Client: The target is Tat pathway signal protein.

Target sequence: MATRREVIKAAAAGLAGLGILGASTQTQAEEKAVAETNDKMIWGYLIHLGYNMWGDWDNPKIKLENWPARPYLRCDEKLWDDLMPVMQEAGINLVVIDLGEGVQYQTHPELAVKGSWSREHLKEKLGQMRKLGIEPIPKLNFSTGHDIWLGDYSRRVSTEPYYKVCADLIGEVCDLFDHPRFFHIGMDEETQEHQESYEYCVIRQHGLWWKDLLFLVGEVEKNKSRAWMWSDHVWRHHDEFFEKMPHSVLQANWYYGEPFNEDINYVKAYLDLEEKGYDQIPAGSNWSSPKNFKNMVEYLAKKIDPKHLKGFLQTVWHPTLEGFRDKHLAAISQVGEARKEFSKG

Starting binder: MDLDALERVFSDDSIASLSELKDRYREVNKEFFKNEKDPEIQELLKKVSVNLYDLIVVLEKADELSPEEVLEKIRTIQKSGRKNVRELRRKLRR

The two are predicted to dock like this:
């Protein structure tokens, strides 16, 4: 059976059916076909510029040294720079940048920490990525319980000042990224279990969650970008999710375990999203298993309609610090290996 | 959730302790899970949560302000909190 790449290649070759095209006409058709093909499969990697997600984590079961927020940036610029050519060699063509406190925002300079990048420095890094063929995508993590980078605003969720900060930041970041194709808004793990794990955060529920989601999506779309989010709200709110979730929103369902089958509720969520016609970039991670990303790609390439499957997103969930260099390199290698296997078949 | 305790916290005839404010803040925040799907009630709970947080911040940073500034901020926040809790109580009775 022909692979998706072979089918796409055969369709492009069909342009030459009667055959005699001038060199400039053939070159223009080839450029258009390459552009259309380049939009077909994303090999993505999520990297942290800012890492401040938790400021009041008081869960005795989790003792992660890097978890508490810091008043300084946790991004080693040498490691950041070293990772870019490694990503390019692995065939990663899109990077989701979790910005958080990592930028000196013009609209909200109070969010910056010691060592946050200037807007100009960020733009230079974005340009360097584009020169390597890596599409930079912003993420602003608006997940309650993971949003301490918003400082006092994370304690004012769903208020007029909060909505103003969100709108200001989305507008500024969309401008900084030159109206990116996608804008990741987070929105994961707003559950009872996570509320019980935090001393001070507020986890949005029911209609308020939808009000805030639709507000954030609206702000992204006003800025000519497409909202992208973690899809785990569907795990516990299946029918409501499919009733209310706009199809304009790109979905990143995620599951980090090793086995993939429909009896696993988190895995079934990928299939439910396909059945309901959502565009997806499924997410995996080397967080729990070095085999997860490969297994995810193998399974979902066969289960998701190519017109909905926009790519795959690898995550590592460690800060961009030298002590985690090997974690980052392994995660990138796992994307490269999965991409080679995907291309064979 | 103890609405009477919340009204006492926002009473203008006393200033609640930091410990009491934090206890009420945690209780209100957890109520978002247990509460009703009415978006107006959820928004009121959020406003009360913010009122409590603002009081916590004022007390934690009291040394950075004059006593007059501290009292003025507390009075302003308490007035807002009383309004929000009163409206919350009214909505919950329906």
């Amino acid at each position: 059976m022909a692979t998706r790449r072979e089918v796409i290649k055969a369709a492009a070759a069909g342009l030459a059916g009667l055959g005699i095209l001038g060199a400039s006409t053939q070159t223009q058709a080839e450029e258009k076909a390459v552009a259309e093909t380049n939009d077909k499969m994303i090999w993505g990697y999520l990297i942290h510029l800012g890492y401040n997600m938790w400021g009041d984590w008081d869960n005795p079961k989790i003792k992660l040294e890097n978890w508490p927020a810091r008043p300084y940036l946790r991004c080693d610029e040498k490691l950041w720079d070293d990772l870019m050519p490694v990503m390019q060699e692995a065939g990663i063509n899109l990077v989701v940048i979790d910005l958080g406190e990592g930028v000196q925002y013009q609209t909200h300079p109070e969010l910056a920490v010691k060592g946050s990048w200037s807007r100009e420095h960020l733009k230079e890094k974005l340009g360097q990525m584009r020169k390597l063929g890596i599409e930079p995508i912003p993420k602003l993590n608006f997940s309650t319980g993971h949003d301490i980078w918003l400082g006092d605003y994370s304690r004012r969720v769903s208020t007029e000042p909060y909505y103003k900060v969100c709108a200001d930041l989305i507008g500024e970041v969309c401008d900084l990224f030159d109206h990116p194709r996608f804008f990741h808004i987070g929105m994961d793990e707003e559950t009872q279990e996570h509320q019980e794990s935090y001393e001070y955060c507020v986890i949005r529920q029911h209609g308020l969650w939808w009000k805030d989601l639709l507000f954030l999506v609206g702000e992204v779309e006003k800025n000519k970008s497409r909202a992208w989010m973690w899809s785990d709200h569907v795990w516990r709110h299946h029918d409501e999710f499919f009733e209310k979730m706009p199809h304009s929103v790109l979905q990143a369902n995620w599951y980090y375990g090793e086995p993939f089958n429909e009896d696993i509720n988190y895995v079934k969520a990928y299939l439910d999203l396909e059945e309901k016609g959502y565009d997806q970039i499924p997410a995996g991670s080397n967080w729990s298993s070095p085999k997860n990303f490969k297994n995810m790609v193998e399974y979902l390439a066969k289960k998701i309609d190519p017109k909905h499957l926009k790519g795959f997103l690898q995550t590592v969930w460690h800060p961009t610090l030298e002590g985690f260099r090997d974690k980052h390199l392994a995660a990138i290698s796992q994307v490269g290996e999965a991409r080679k296997e995907f291309s064979k078949g | 959730m103890d609405l009477d305790a919340l009204e006492r916290v926002f009473s203008d005839d006393s200033i609640a302790s930091l410990s009491e404010l934090k206890d009420r803040y945690r209780e209100v925040n957890k109520e978002f899970f247990k509460n009703e799907k009415d978006p107006e009630i959820q928004e009121l709970l959020k406003k009360v949560s913010v009122n409590l947080y603002d009081l916590i911040v004022v007390l934690e940073k009291a040394d950075e302000l004059s006593p007059e500034e501290v009292l003025e901020k507390i009075r302003t926040i308490q007035k807002s909190g009383r309004k929000n809790v009163r409206e919350l109580r009214r909505k919950l009775r329906r």

Consultant: Every structure and binding effect here is inferred by computation, not observed in an experiment.

Client: Do the substitutions R26->Q, F32->R and K37->R together make this a weaker binder?

Consultant: Yes, a much weaker one is predicted. Binder position 26 trades its salt bridge with target E199 for a hydrogen bond to the C201 backbone. R32 bonds to the backbone of target V157 instead of covering V202, position 37 leaves target H206, and the binder shifts. The new polar contacts apparently cannot repay those losses, so the starting binder remains our template, the best design so far.

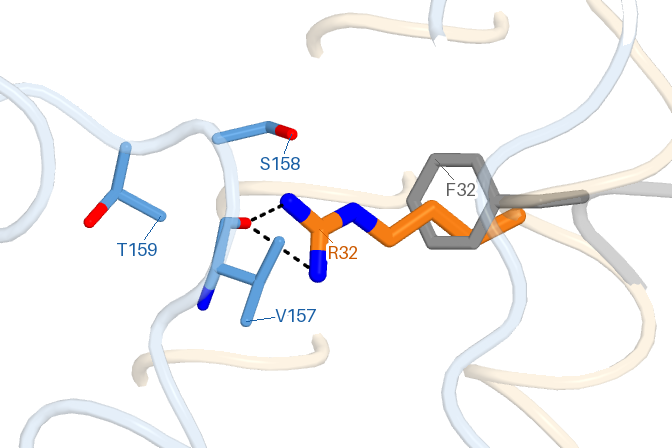
F32->R near target V157, S158 and T159, with the old binder laid onto the new pose, the old side chain gray, the new orange and target residues blue. In every panel, a dashed line is a polar contact in that particular model; the text follows the consensus of the predictions, so the two can differ.

Client: How do R26->E, F32->L and F33->W look for binding?

Consultant: Poor; predicted binding deteriorates sharply. E26 loses the salt bridge and carries the same charge as target E199. L32 meets target I203 instead of V202, while W33 keeps most of the old ring's contacts. The charge reversal is a plausible culprit, but it is not isolated.

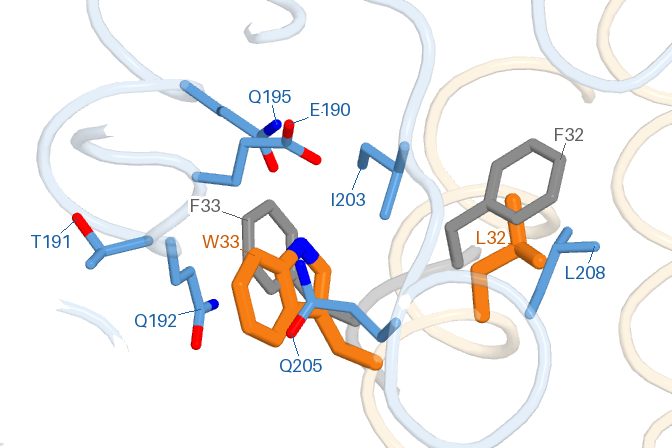
F33->W and F32->L beside target T191, Q192, I203 and Q205.

Client: So if I introduce F33->L, does binding go down?

Consultant: Yes, it is predicted to drop. F33 spreads across target T191, Q192, Q195, I203 and Q205, whereas leucine only grazes V202 and I203. This largely polar patch may need the broad face of a ring more than hydrophobicity as such.

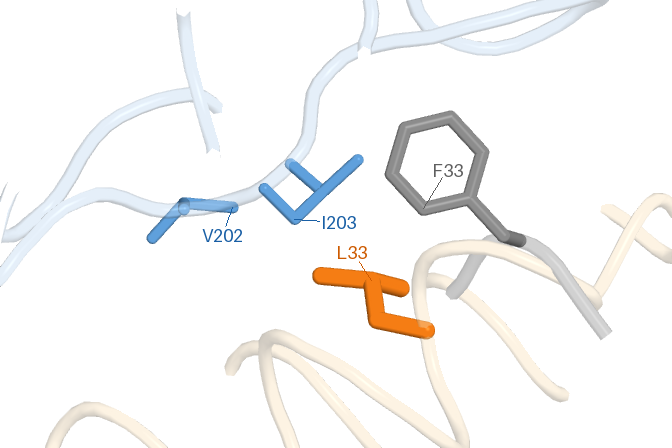
F33->L near target V202 and I203, with the old binder laid onto the new pose.

Client: Might you tell me whether K46->F weakens the binder?

Consultant: Yes, it is modelled as weaker. K46 rests against target S158; phenylalanine instead reaches V202, R204 and L208. Meanwhile binder F33 loses target T191 and Q205, suggesting that the bulky newcomer unsettles packing nearby.

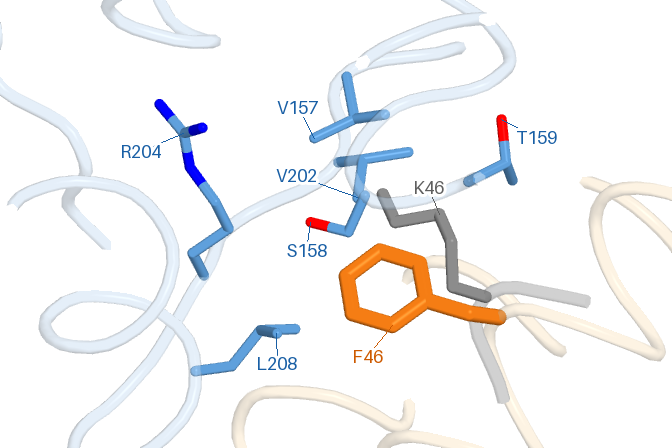
K46->F among target S158, V202, R204 and L208.

Client: How does Y53->W look for binding?

Consultant: Promising: predicted binding improves, and this variant becomes the template. Tryptophan keeps the hydrogen bond to target D152 and the contact with R155, though it gives up packing against D152 and R156. Binder Y25 also gains contact with R155. An indole can donate a hydrogen bond while offering arginine a wide aromatic face, which may explain the gain.

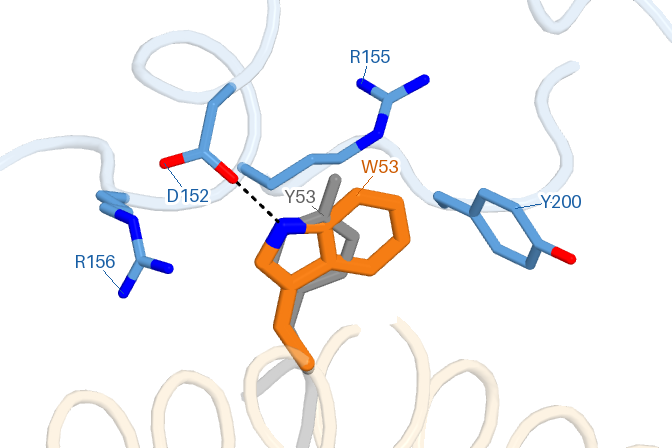
Y53->W beside target D152, R155, R156 and Y200.

Client: So if I add K30->Y, does binding go down?

Consultant: Yes, it drops in the prediction. K30 touches target Q195, while tyrosine lies against E196, C201 and I203 and bonds to the Y198 and C201 backbones. Elsewhere, binder Y25 loses target R155, and binder K46 loses a hydrogen bond to target S158. Richer local contacts may come at the expense of the wider fit.

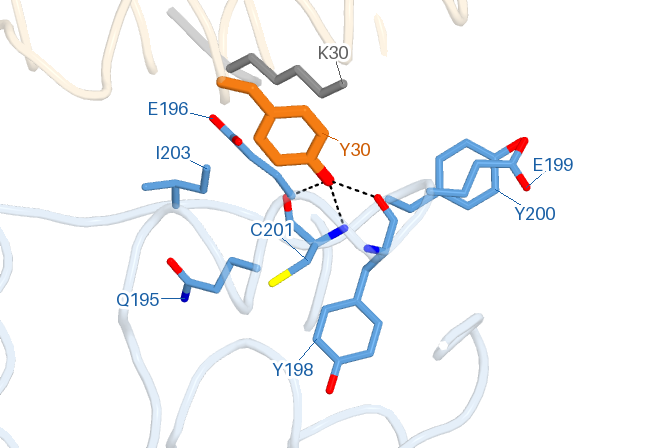
K30->Y near target Q195, E196, Y198, C201 and I203.

Client: I wonder whether F33->Y, E36->R and K46->L make a weaker binder.

Consultant: Not weaker; predicted to be stronger, in fact, so all three enter the template. Y33 keeps a ring against target Q192, I203 and Q205, while target Q195 now bonds to the backbone of binder N29. R36 gives up glutamate's hydrogen bond to target H206 but lies along both Q205 and H206. L46 loses a backbone hydrogen bond to target S158, yet still touches it, adds L208 and removes a positive charge near target K211. That relief may help, though no single substitution can take the credit.

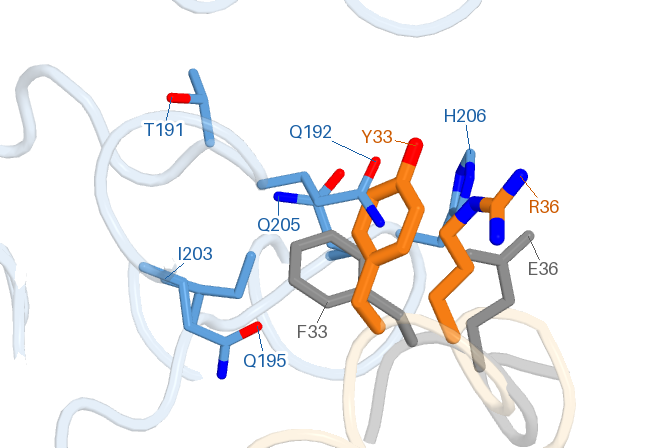
F33->Y and E36->R beside target Q192, I203, Q205 and H206.

Client: How do N29->M, Y33->L and V50->D look?

Consultant: Poor; expected binding deteriorates greatly, and no reliable placement of the binder emerges. In the template, N29 bonds to the backbone of target Y200, Y33 covers the patch around target I203, and V50 skims target R155, R156 and T159. Losing both the amide and the ring could matter, but the new contacts are unknown.

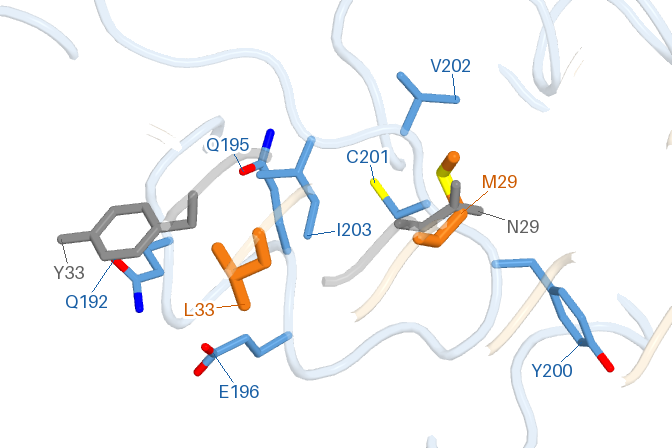
Y33->L and N29->M with target Q192, Q195, Y200, V202 and I203.

Client: So if I introduce Y33->N, does binding go down?

Consultant: Yes, computed binding drops. Asparagine makes hydrogen bonds to the backbone of target C201 and I203, but lacks the ring's packing against Q192 and Q205. Binder R26 also stops leaning on target E199 and Y200. The added bonds seem an inadequate replacement for that packing.

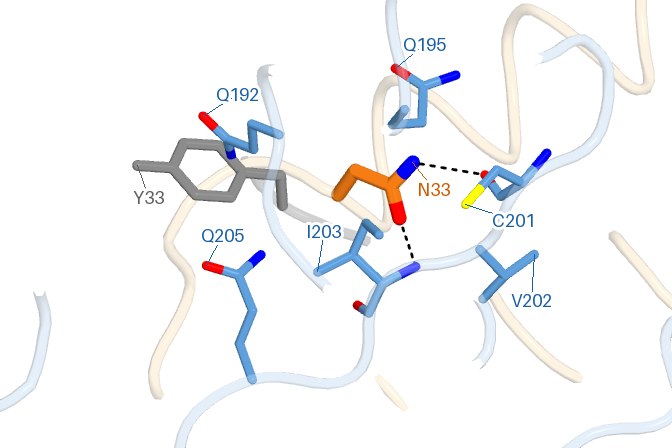
Y33->N near target Q192, C201, I203 and Q205.

Client: Would N29->K make this a weaker binder?

Consultant: Yes, weaker by prediction. N29 bonds to the backbone of target Y200 and nestles against V202. Lysine bonds instead to the Q195, Y198 and C201 backbones, and binder R26 again loses its packing on target E199 and Y200. The short amide probably fits this loop with less disturbance.

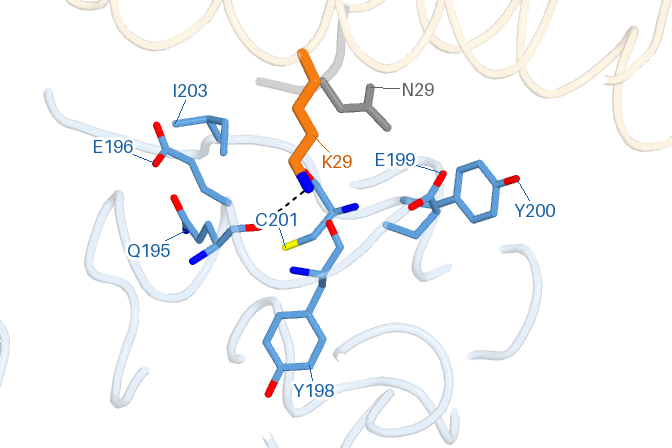
N29->K beside target Q195, Y198, Y200 and C201.

Client: How do K22->A, R26->E and R36->G look for binding?

Consultant: Very poor; predicted binding falls steeply, with no dependable bound arrangement. These substitutions remove side chains that contact target Y200, E199, Q205 and H206. They also replace the salt-bridge partner of E199 with an acid, so lost packing and repulsion may both contribute.

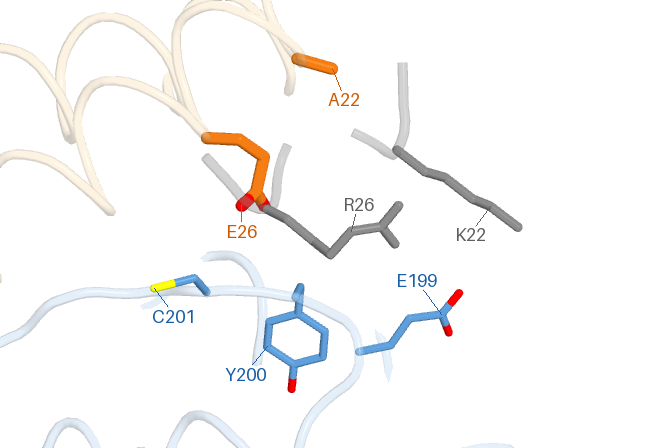
R26->E and K22->A with target E199, Y200 and C201.

Client: If I introduce S17->D, does binding go down?

Consultant: No, it is predicted to hold about steady. Position 17 sits in a binder loop, where neither serine nor aspartate makes lasting contact with the target. The template keeps serine.

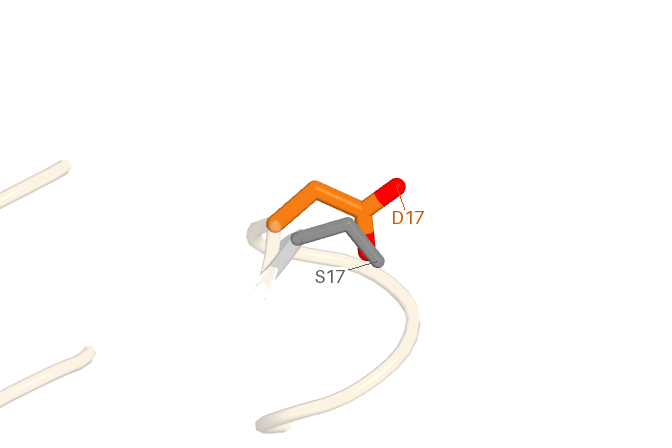
S17->D, with no target residue close enough to draw.

Client: Could you tell me whether F32->W, Q42->N and D54->S weaken the binder?

Consultant: Yes, it is expected to be far weaker, and its position on the target becomes uncertain. In the template, these residues respectively touch target V202, touch L208 and form a salt bridge with R156. A larger ring, a shorter amide and a missing charge could each hurt; their effects cannot be separated.

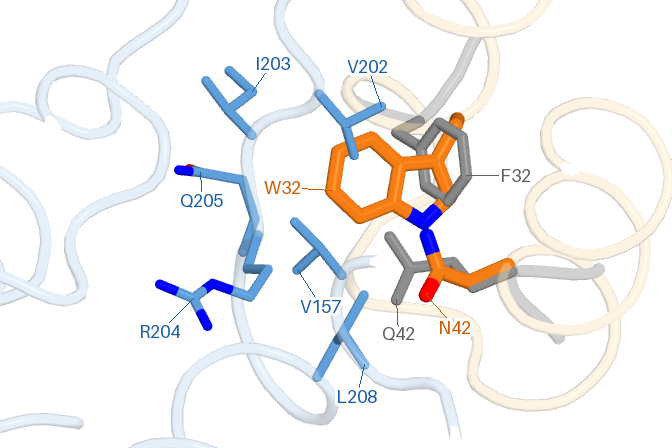
F32->W and Q42->N near target V202, R204 and L208, with the variant laid onto the earlier design's pose.

Client: How does F32->M look on its own?

Consultant: Poor; modelled binding deteriorates severely. F32, on the binder's second helix, sits against target V202, which methionine only brushes. Binder N29 also loses its contacts with target Q195 and V202, and binder K37 loses target H206. The rigid ring may seat this stretch in a way that a flexible hydrophobic chain cannot.

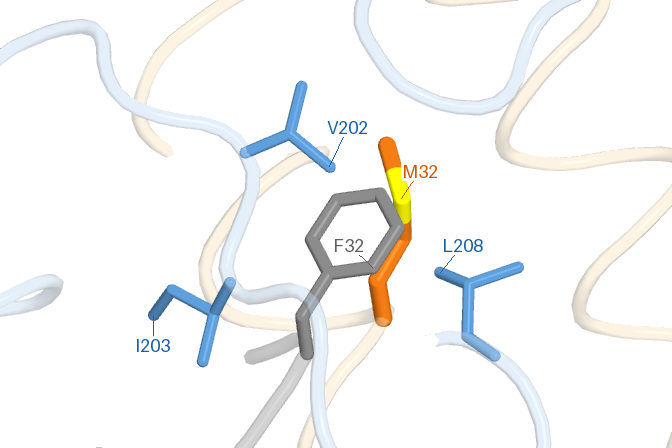
F32->M beside target V202, I203 and L208.

Client: So with Y25->I, R26->L and D54->P, does binding go down?

Consultant: Yes, the predicted drop is large, and no trustworthy complex results. The variant removes a ring that rests on target Y200, along with the charges that pair with target E199 and R156. Proline may also distort the binder's third helix.

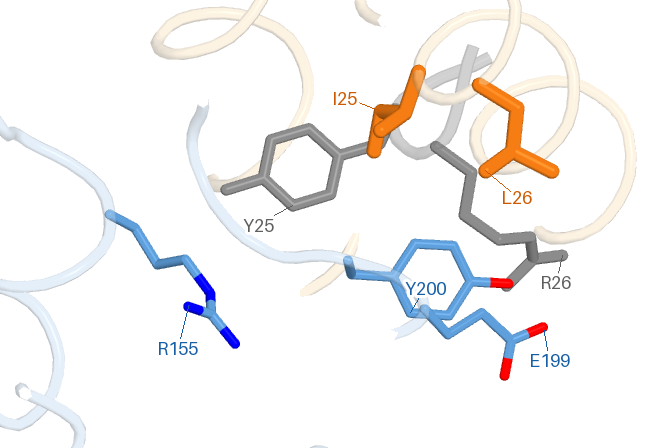
R26->L and Y25->I with target R155, E199 and Y200.

Client: Does Y33->E make a weaker binder?

Consultant: Yes, the prediction is weaker binding. Glutamate still touches target Q192 and gains a hydrogen bond to H206, but leaves I203 and Q205. Binder N29 also loses its hold on target Y200 and V202. Once more, a polar contact seems unable to replace the ring.

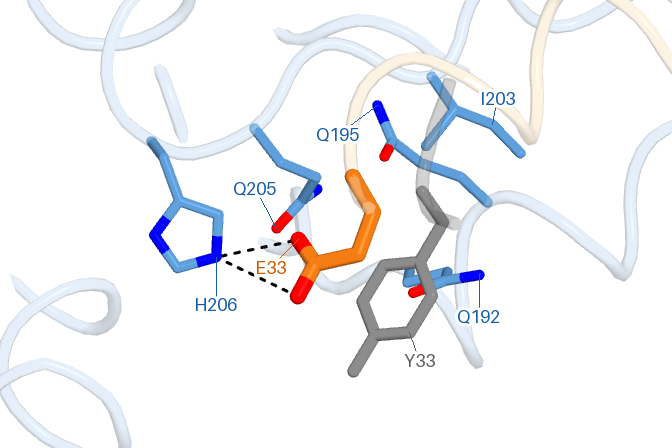
Y33->E near target Q192, I203, Q205 and H206.

Client: How does Y33->L look for binding?

Consultant: Poor; computed binding deteriorates greatly. Leucine retains target Q192 but loses I203 and Q205. Together with the earlier F33->L, this suggests that a branched aliphatic side chain cannot span the patch.

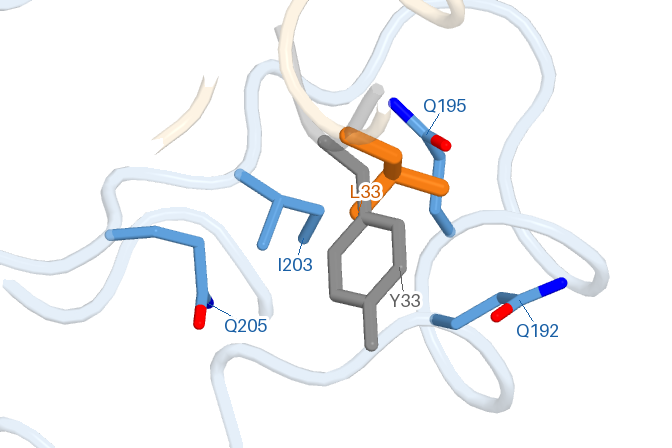
Y33->L beside target Q192, Q195, I203 and Q205.

Client: Which design comes out best overall?

Consultant: The template carrying F33->Y, E36->R, K46->L and Y53->W. It is predicted to bind far better than the starting binder, and its interface is modelled with confidence.

Final sequence: MDLDALERVFSDDSIASLSELKDRYREVNKEFYKNRKDPEIQELLLKVSVNLWDLIVVLEKADELSPEEVLEKIRTIQKSGRKNVRELRRKLRR

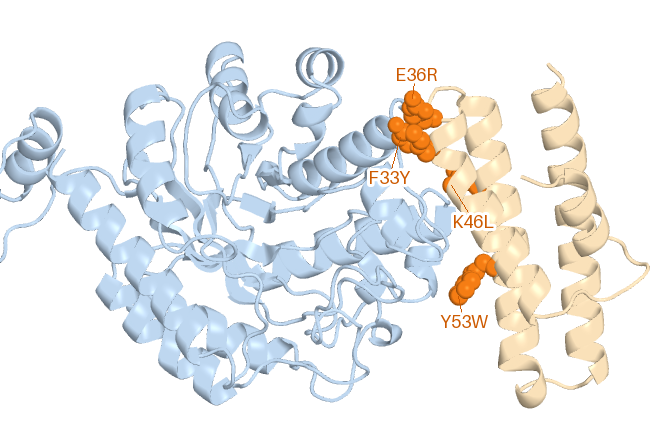
The whole final complex, with the target pale blue, the binder pale orange and side chains that differ from the start as orange spheres.

Client: What does this target want from a binder?

Consultant: On the binder's second helix, the predictions favor phenylalanine at 32 against target V202, tyrosine or phenylalanine at 33 across target Q192, I203 and Q205, and a short amide at 29 beside the backbone of target Y200. On the third helix, they favor tryptophan at 53 against target D152 and R155.

Combined substitutions give less direct support for arginine at 26 and aspartate at 54, opposite target E199 and R156, and for binder K22 and Y25 against target Y200. The same holds for arginine at 36 along target Q205 and H206, and leucine at 46 between target S158 and L208.

The predictions argue against removing the rings at 32 and 33, breaking the salt bridges, or placing lysine at 29, tyrosine at 30 or phenylalanine at 46. Extra hydrogen bonds at one position appear to be a poor bargain when they cost packing elsewhere.